The target is a cystatin domain-containing protein from Rhabditophanes sp. KR3021.

Target sequence: MKLTILVIATIVSLASMSGGWKTQSVTDPDVIKLAHKATNTFNQQSNAAVYHGLIDVVSAKSQVVAGSLYEIQLKVGETDVKKNEVAHENVKHETLKATPNGKQQLVTVKIWSKPWEDFEEITIEGVKSV

Starting nanobody, numbered sequentially along its chain: EVQLQASGGGLVQPGGSLRLSCAASGISVSEVVSSWYRQAPGKQREVVATIGLSGRLKYQDSVEGRFTISRDMAKNTVYLQMNSLKPEDTAVYFCNAVNFLGEYSEYWGQGTQVTVSS

All structures and binding changes here come from a model's prediction of each interface, not from measurement.

The first variant carries Y104E in CDR3, and its predicted binding is far weaker than that of the starting design. The binder's Tyr104 rests against the target's Val65 and Trp112, whereas with glutamate the model finds no reliable binding arrangement. Trading an aromatic ring for a negative charge probably leaves these nonpolar residues without a suitable partner.

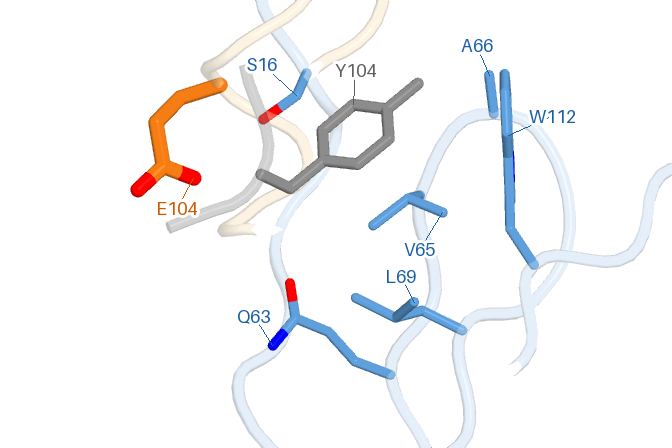
Y104E is overlaid on the earlier pose, with the old side chain gray, the new one orange, and target residues, including Val65, Leu69 and Trp112, blue. Only one of the repeated predictions is pictured each time, with dashes for its possible hydrogen bonds; the discussion ignores those that don't recur across predictions.

Pairing V33N in CDR1 with L53I in CDR2 also sends computed binding sharply down. The binder's Val33 lies against the target's Trp112, Phe119 and Glu121, and its Leu53 makes a backbone hydrogen bond to that same glutamate. The variant cannot be placed with confidence. Polar asparagine may suit the aromatic patch poorly, but its effect cannot be separated from that of the isoleucine.

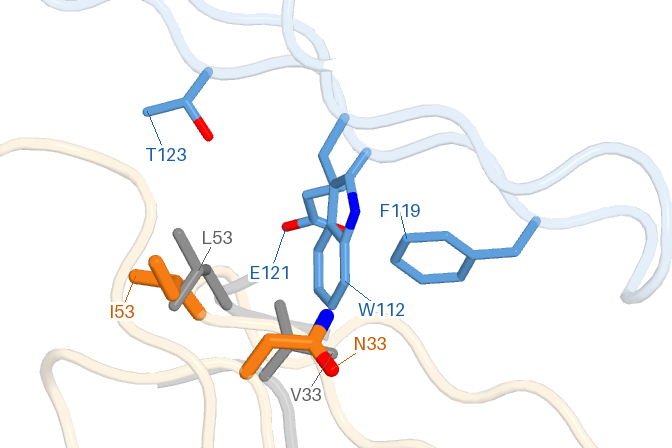
V33N and L53I are shown with the target's Trp112, Phe119, Glu121 and Thr123.

With Y104L alone, the nanobody underperforms the starting design in silico. Leucine still touches the target's Val65 and Trp112, as tyrosine does, but the binder shifts its position. The loss is milder than with glutamate, suggesting that nonpolar character supplies part of what this site needs, while tyrosine's shape or hydroxyl adds something more.

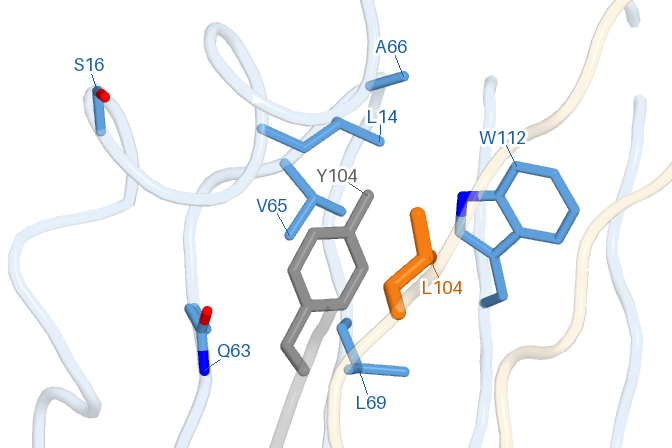
Y104L appears among the target's Val65, Ala66, Leu69 and Trp112.

A variant combining S54A in CDR2 with V98I and F100P in CDR3 comes out far behind in the prediction. In the starting binder, Ser54 only grazes the target's Glu121, Val98 meets the target's Trp112, and Phe100 spreads across the target's Leu69, Lys110, Trp112 and Glu121. No dependable complex emerges after the mutations. Proline removes a broad ring and restricts the backbone, making it a plausible but unproven cause.

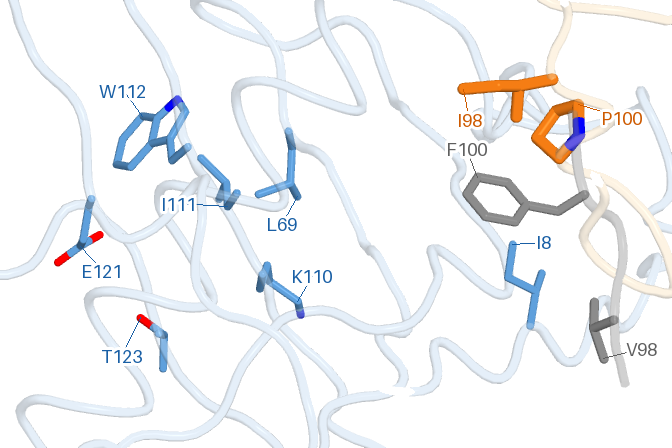
F100P and V98I are drawn near the target's Leu69, Lys110, Trp112 and Glu121.

Predicted binding is much weaker when V33M, T50W and Y104F are made together. The binder's Val33 and its CDR2 residue Thr50 both touch the target's Phe119, so larger side chains may crowd that spot. Phenylalanine keeps the ring at binder position 104 and loses only the hydroxyl. The variant's placement is too uncertain to show which change matters.

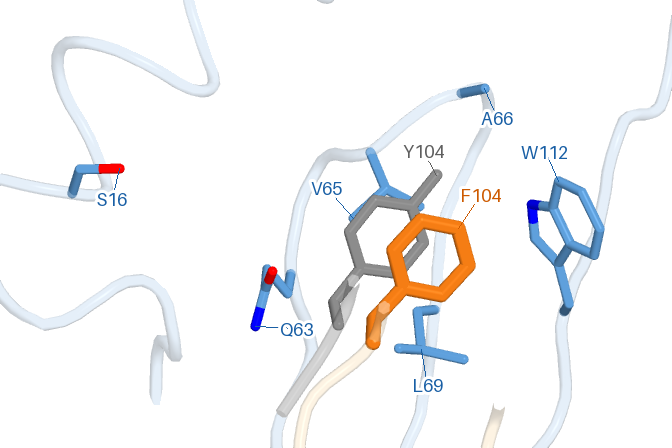
Y104F is shown beside the target's Val65, Ala66, Leu69 and Trp112.

The CDR1 mutation E31R outperforms the starting design in silico. Neither glutamate nor arginine makes a lasting contact with the target here, so direct contacts do not explain the gain. Reversing the charge might suit a target surface rich in acidic residues, including Glu117, Asp118, Glu121 and Glu125. E31R is carried forward in the best design so far.

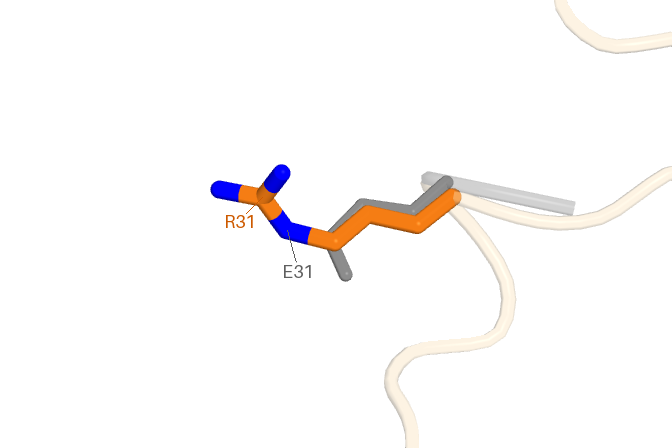
E31R is shown with no target residue near enough to be drawn.

Adding F100V and Y104S to that design makes computed binding fall steeply. The binder's Phe100 and Tyr104 both lean on the target's Trp112, and with the two rings gone the model cannot settle on a complex. Too much nonpolar surface is probably lost, although the sensitivity of binder position 104 could be enough to account for the result.

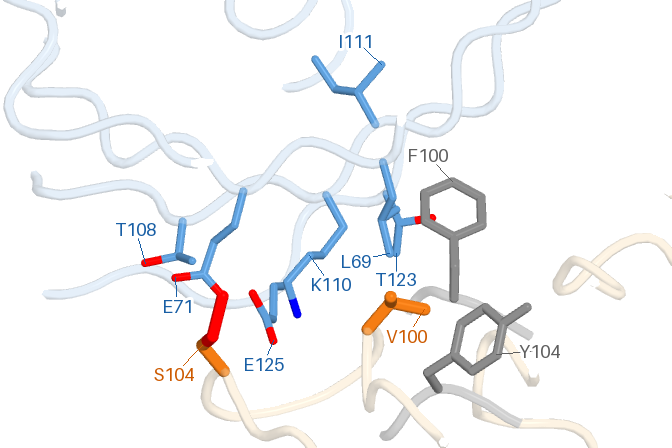
The F100V and Y104S variant is shown with target residues including Leu69, Lys110, Thr123 and Glu125.

The combination of G52P and L53N in CDR2 with F100I in CDR3 comes out ahead of the best design so far in the prediction. The binder's Ile100 keeps the phenylalanine's contacts with the target's Leu69, Lys110 and Trp112, gives up Glu121, and adds a backbone hydrogen bond to Lys110. Nearby, the binder's Gly102 gains a backbone hydrogen bond to the target's Glu125.

In CDR2, Pro52 only brushes the target's Glu121, like the glycine before it, and Asn53 loses leucine's packing and backbone bond to that residue. The binder's Arg56 also loses a hydrogen bond to the backbone of the target's Glu120, and its Tyr104 slips off the target's Trp112. A closer fit of the CDR3 backbone may outweigh these losses, but no single mutation can be credited. All three are kept.

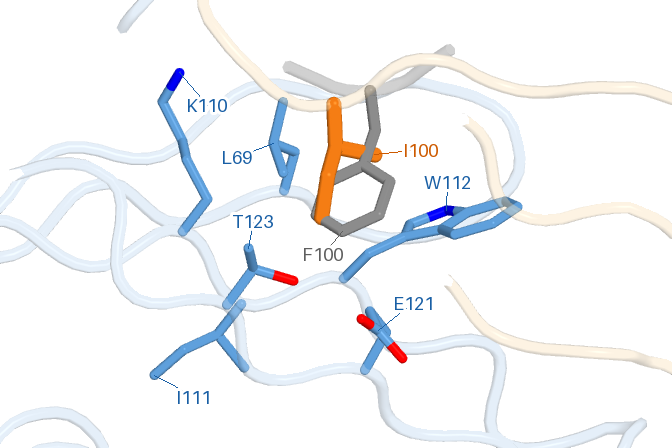
F100I is drawn with the target's Leu69, Lys110, Trp112 and Glu121.

With V32T in CDR1 and the reversion N53L, computed binding goes up. Binder position 32 has no stable target contact before or after. The restored Leu53 packs against the target's Glu121 and Thr123, which asparagine only skims, and recovers its backbone hydrogen bond to Glu121. Its neighbor Ser54 now hydrogen bonds to the target's Glu121 and to the backbone of Ile122. Some CDR3 packing is lost, between Ile100 and the target's Lys110 and between Leu101 and the target's Thr123.

Leucine plausibly seats CDR2 against this target strand, though an indirect contribution from the binder's Thr32 cannot be excluded. Both mutations join the best design so far.

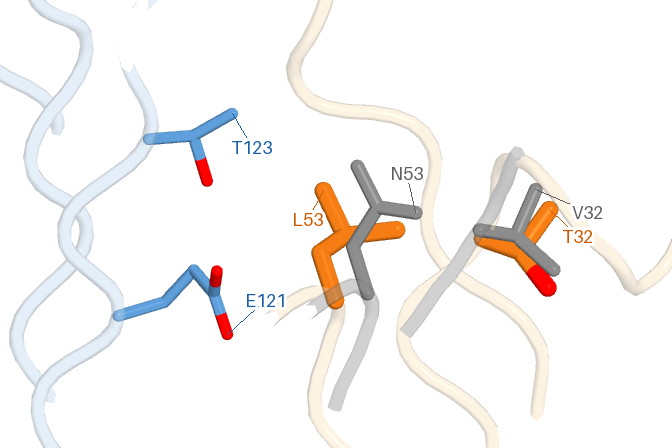
N53L and V32T are shown with the target's Glu121 and Thr123.

A variant with S54L and Y104R underperforms this updated design by a wide margin in silico. Leucine cannot make the side-chain hydrogen bonds that the binder's Ser54 offers to the target's Glu121 and Ile122. Arginine brings a charge to where the binder's Tyr104 now touches the target's Val65, Leu69 and Trp112. Either change could explain why no reliable complex is predicted.

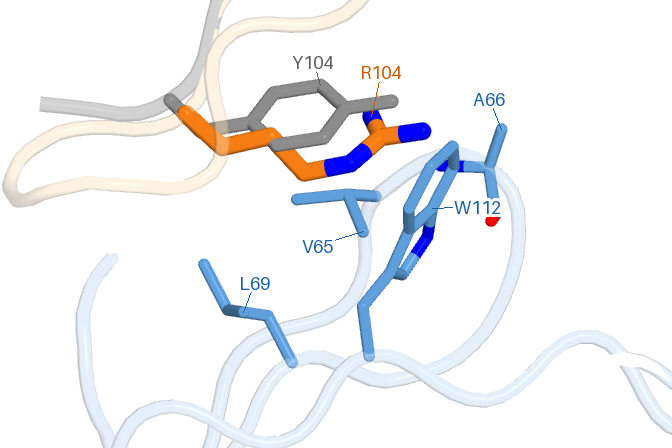
Y104R is overlaid on the earlier pose beside the target's Val65, Ala66, Leu69 and Trp112.

The CDR3 pair I100E and E106Y leaves predicted binding far weaker. The binder's Glu106 has only a glancing contact with the target's Ala66, whereas its Ile100 sits against the target's Leu69, Trp112 and Glu121. The variant has no well-defined position on the target. A likely reason is that glutamate at position 100 puts a negative charge beside both nonpolar side chains and another acid, though the tyrosine may contribute.

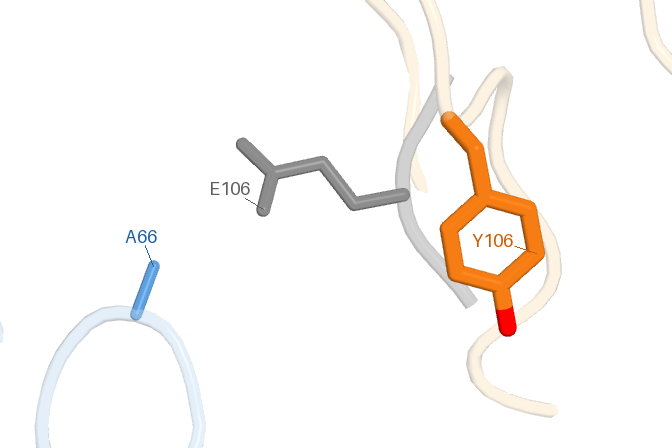
E106Y is overlaid on the earlier pose near the target's Ala66.

Together, L53I, S54T and Y104D put the nanobody far behind in the prediction. The CDR2 mutations look conservative, but both add a branch next to the backbone where the binder hydrogen bonds to the target's Glu121. Aspartate at binder position 104 resembles the glutamate already tried against the target's Val65 and Trp112. With no trustworthy complex to inspect, the CDR2 mutations cannot be judged separately.

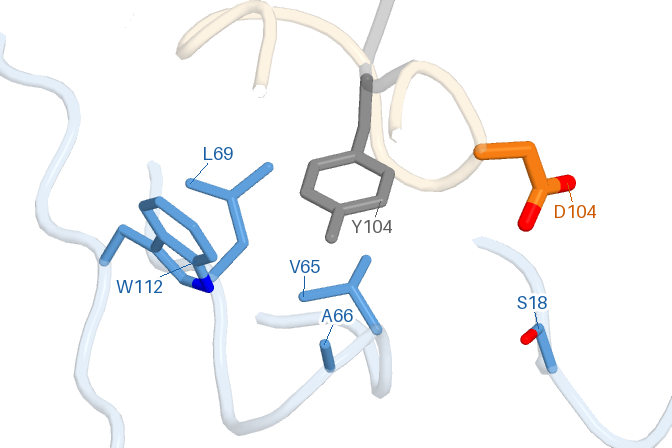
Y104D is overlaid on the earlier pose among the target's Val65, Ala66, Leu69 and Trp112.

Computed binding goes down with T50F and S54N, both in CDR2. The binder's Phe50 keeps threonine's contact with the target's Phe119 and also reaches Glu117. Its Asn54 retains serine's hydrogen bonds and adds others to the target's Gln45 and Thr123. However, the binder's Tyr104 loses its contact with the target's Trp112. The larger CDR2 residues may gain local contacts at the expense of the fit elsewhere.

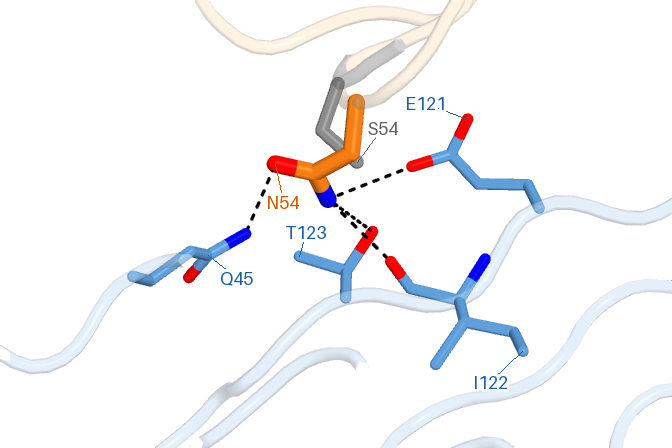
S54N is shown with the target's Gln45, Glu121, Ile122 and Thr123.

A variant bearing L53Y, S54R and L101G heavily underperforms in silico. In the best design so far, Leu53 and Ser54 fit along the target's strand from Glu121 to Thr123, and the binder's Leu101 lies against the target's Glu125. The model cannot dock the variant reliably. Bulky CDR2 residues could disrupt the close hydrogen bonding, while glycine removes a side chain and may loosen CDR3.

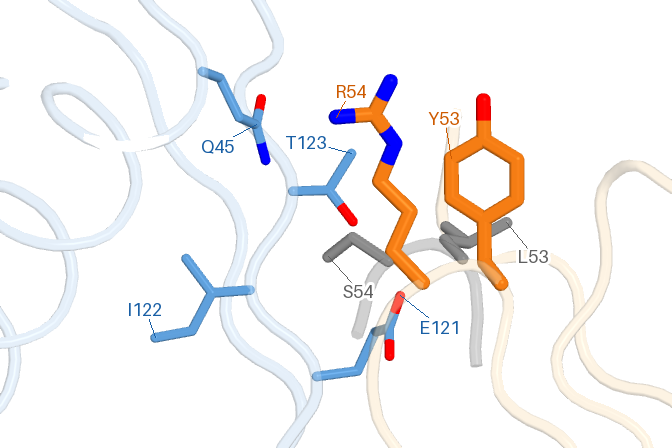
S54R and L53Y appear beside the target's Gln45, Glu121, Ile122 and Thr123.

On its own, L101R gives weaker predicted binding. Arginine replaces leucine's packing against the target's Glu125 with a salt bridge, but the binder's Gly102 loses its backbone hydrogen bond to that residue. In CDR2, Leu53 parts from the target's Thr123, and Ser54 loses its bond to the backbone of the target's Ile122. The new charge pair apparently does not repay the disturbance along the strand.

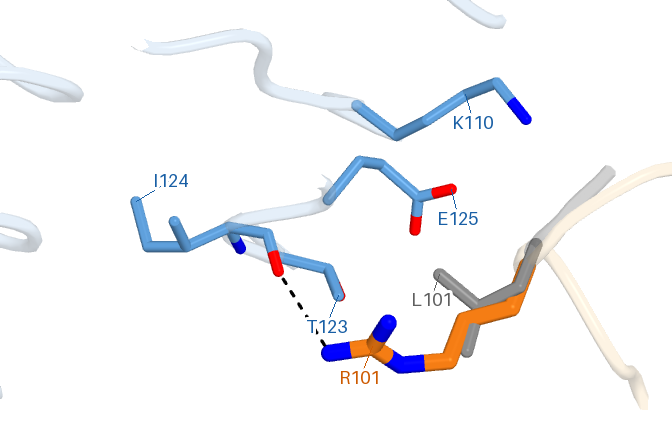
L101R is drawn with the target's Lys110, Thr123, Ile124 and Glu125.

Introducing V33Y, P52N and V98M, one in each CDR, brings a large drop in computed binding. Both binder valines touch the target's Trp112, while the binder's Pro52 scarcely meets the target's Glu121. The variant yields no convincing complex. Tyrosine and methionine may be too large for the space around the tryptophan, and removing proline may also alter the shape of CDR2.

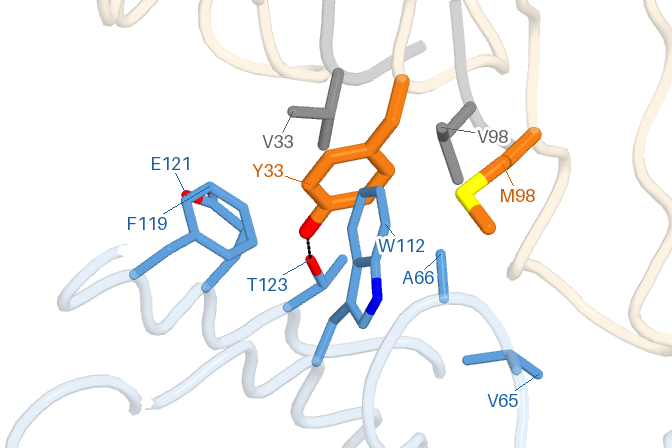
V33Y and V98M are shown with target residues including Val65, Trp112, Phe119 and Glu121.

The variant with P52F, I100S and Y104R comes out far behind the best design so far in the prediction. The binder's Ile100 and Tyr104 both cover the target's Leu69 and Trp112, and their replacements are polar or charged. Phenylalanine meanwhile adds bulk at a CDR2 position with little target contact. Losing the nonpolar cover probably contributes, but the modelled arrangement is too uncertain to reveal new contacts.

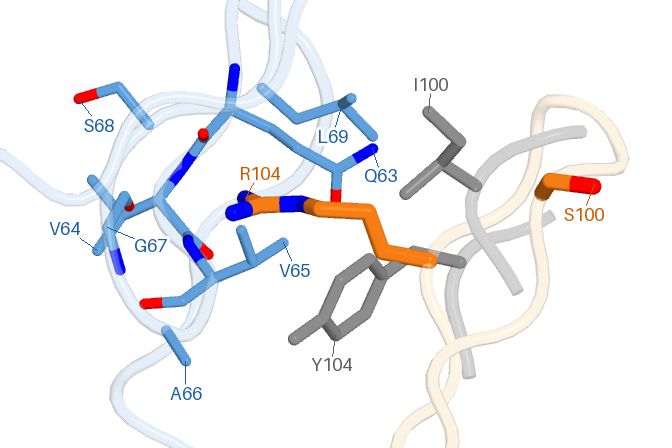
The variant with Y104R and I100S is overlaid on the earlier pose near the target's Gln63 through Leu69.

The best design overall carries E31R, V32T, G52P and F100I, with Leu53 restored. Its predicted binding is far stronger than that of the starting nanobody, and its interface is modelled with confidence.

Final sequence: EVQLQASGGGLVQPGGSLRLSCAASGISVSRTVSSWYRQAPGKQREVVATIPLSGRLKYQDSVEGRFTISRDMAKNTVYLQMNSLKPEDTAVYFCNAVNILGEYSEYWGQGTQVTVSS

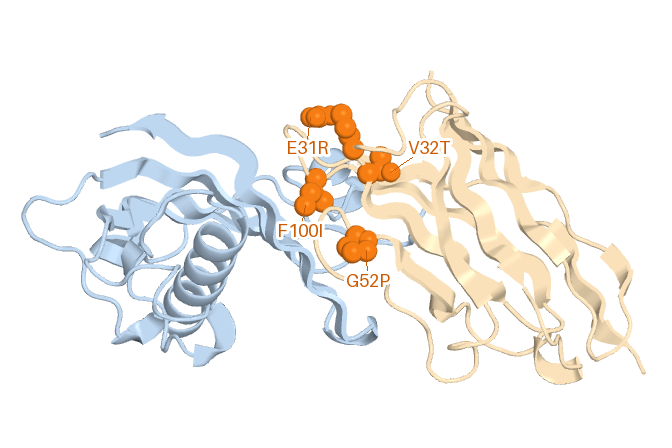
The final complex shows the target in pale blue and the binder in pale orange, with side chains that differ from the start as orange spheres.

The predictions favor a binder that covers the target's Val65, Leu69, Trp112 and Phe119 with well-fitted, largely nonpolar side chains. In this nanobody, that means compact residues at Val33, Thr50 and Val98, a hydrophobic residue such as isoleucine at 100, and tyrosine at 104. The evidence is most direct for Tyr104, where both single replacements lower computed binding.

Along the target's stretch from Glu121 to Glu125, the favored pattern is leucine packing from binder positions 53 and 101, a small hydrogen-bonding side chain at 54, and backbone hydrogen bonds from 53, 54 and 102. The backbone of CDR3 also bonds to the target's Lys110. The binder's Tyr37 hydrogen bonds to the target's Lys114 and Glu117, its Val47 touches that glutamate, and its Lys58 pairs with the target's Asp118, although no variant tests these positions. Away from direct contact, arginine is preferred to glutamate at binder position 31.

The predictions argue against charged or small polar residues at binder position 104 and against arginine at 101. Less certainly, because the mutations come in groups, they disfavor polar residues or proline at 100 and added bulk at 33, 50, 54 and 98. An extra hydrogen bond or salt bridge does not ensure stronger predicted binding when existing contacts are lost along with it.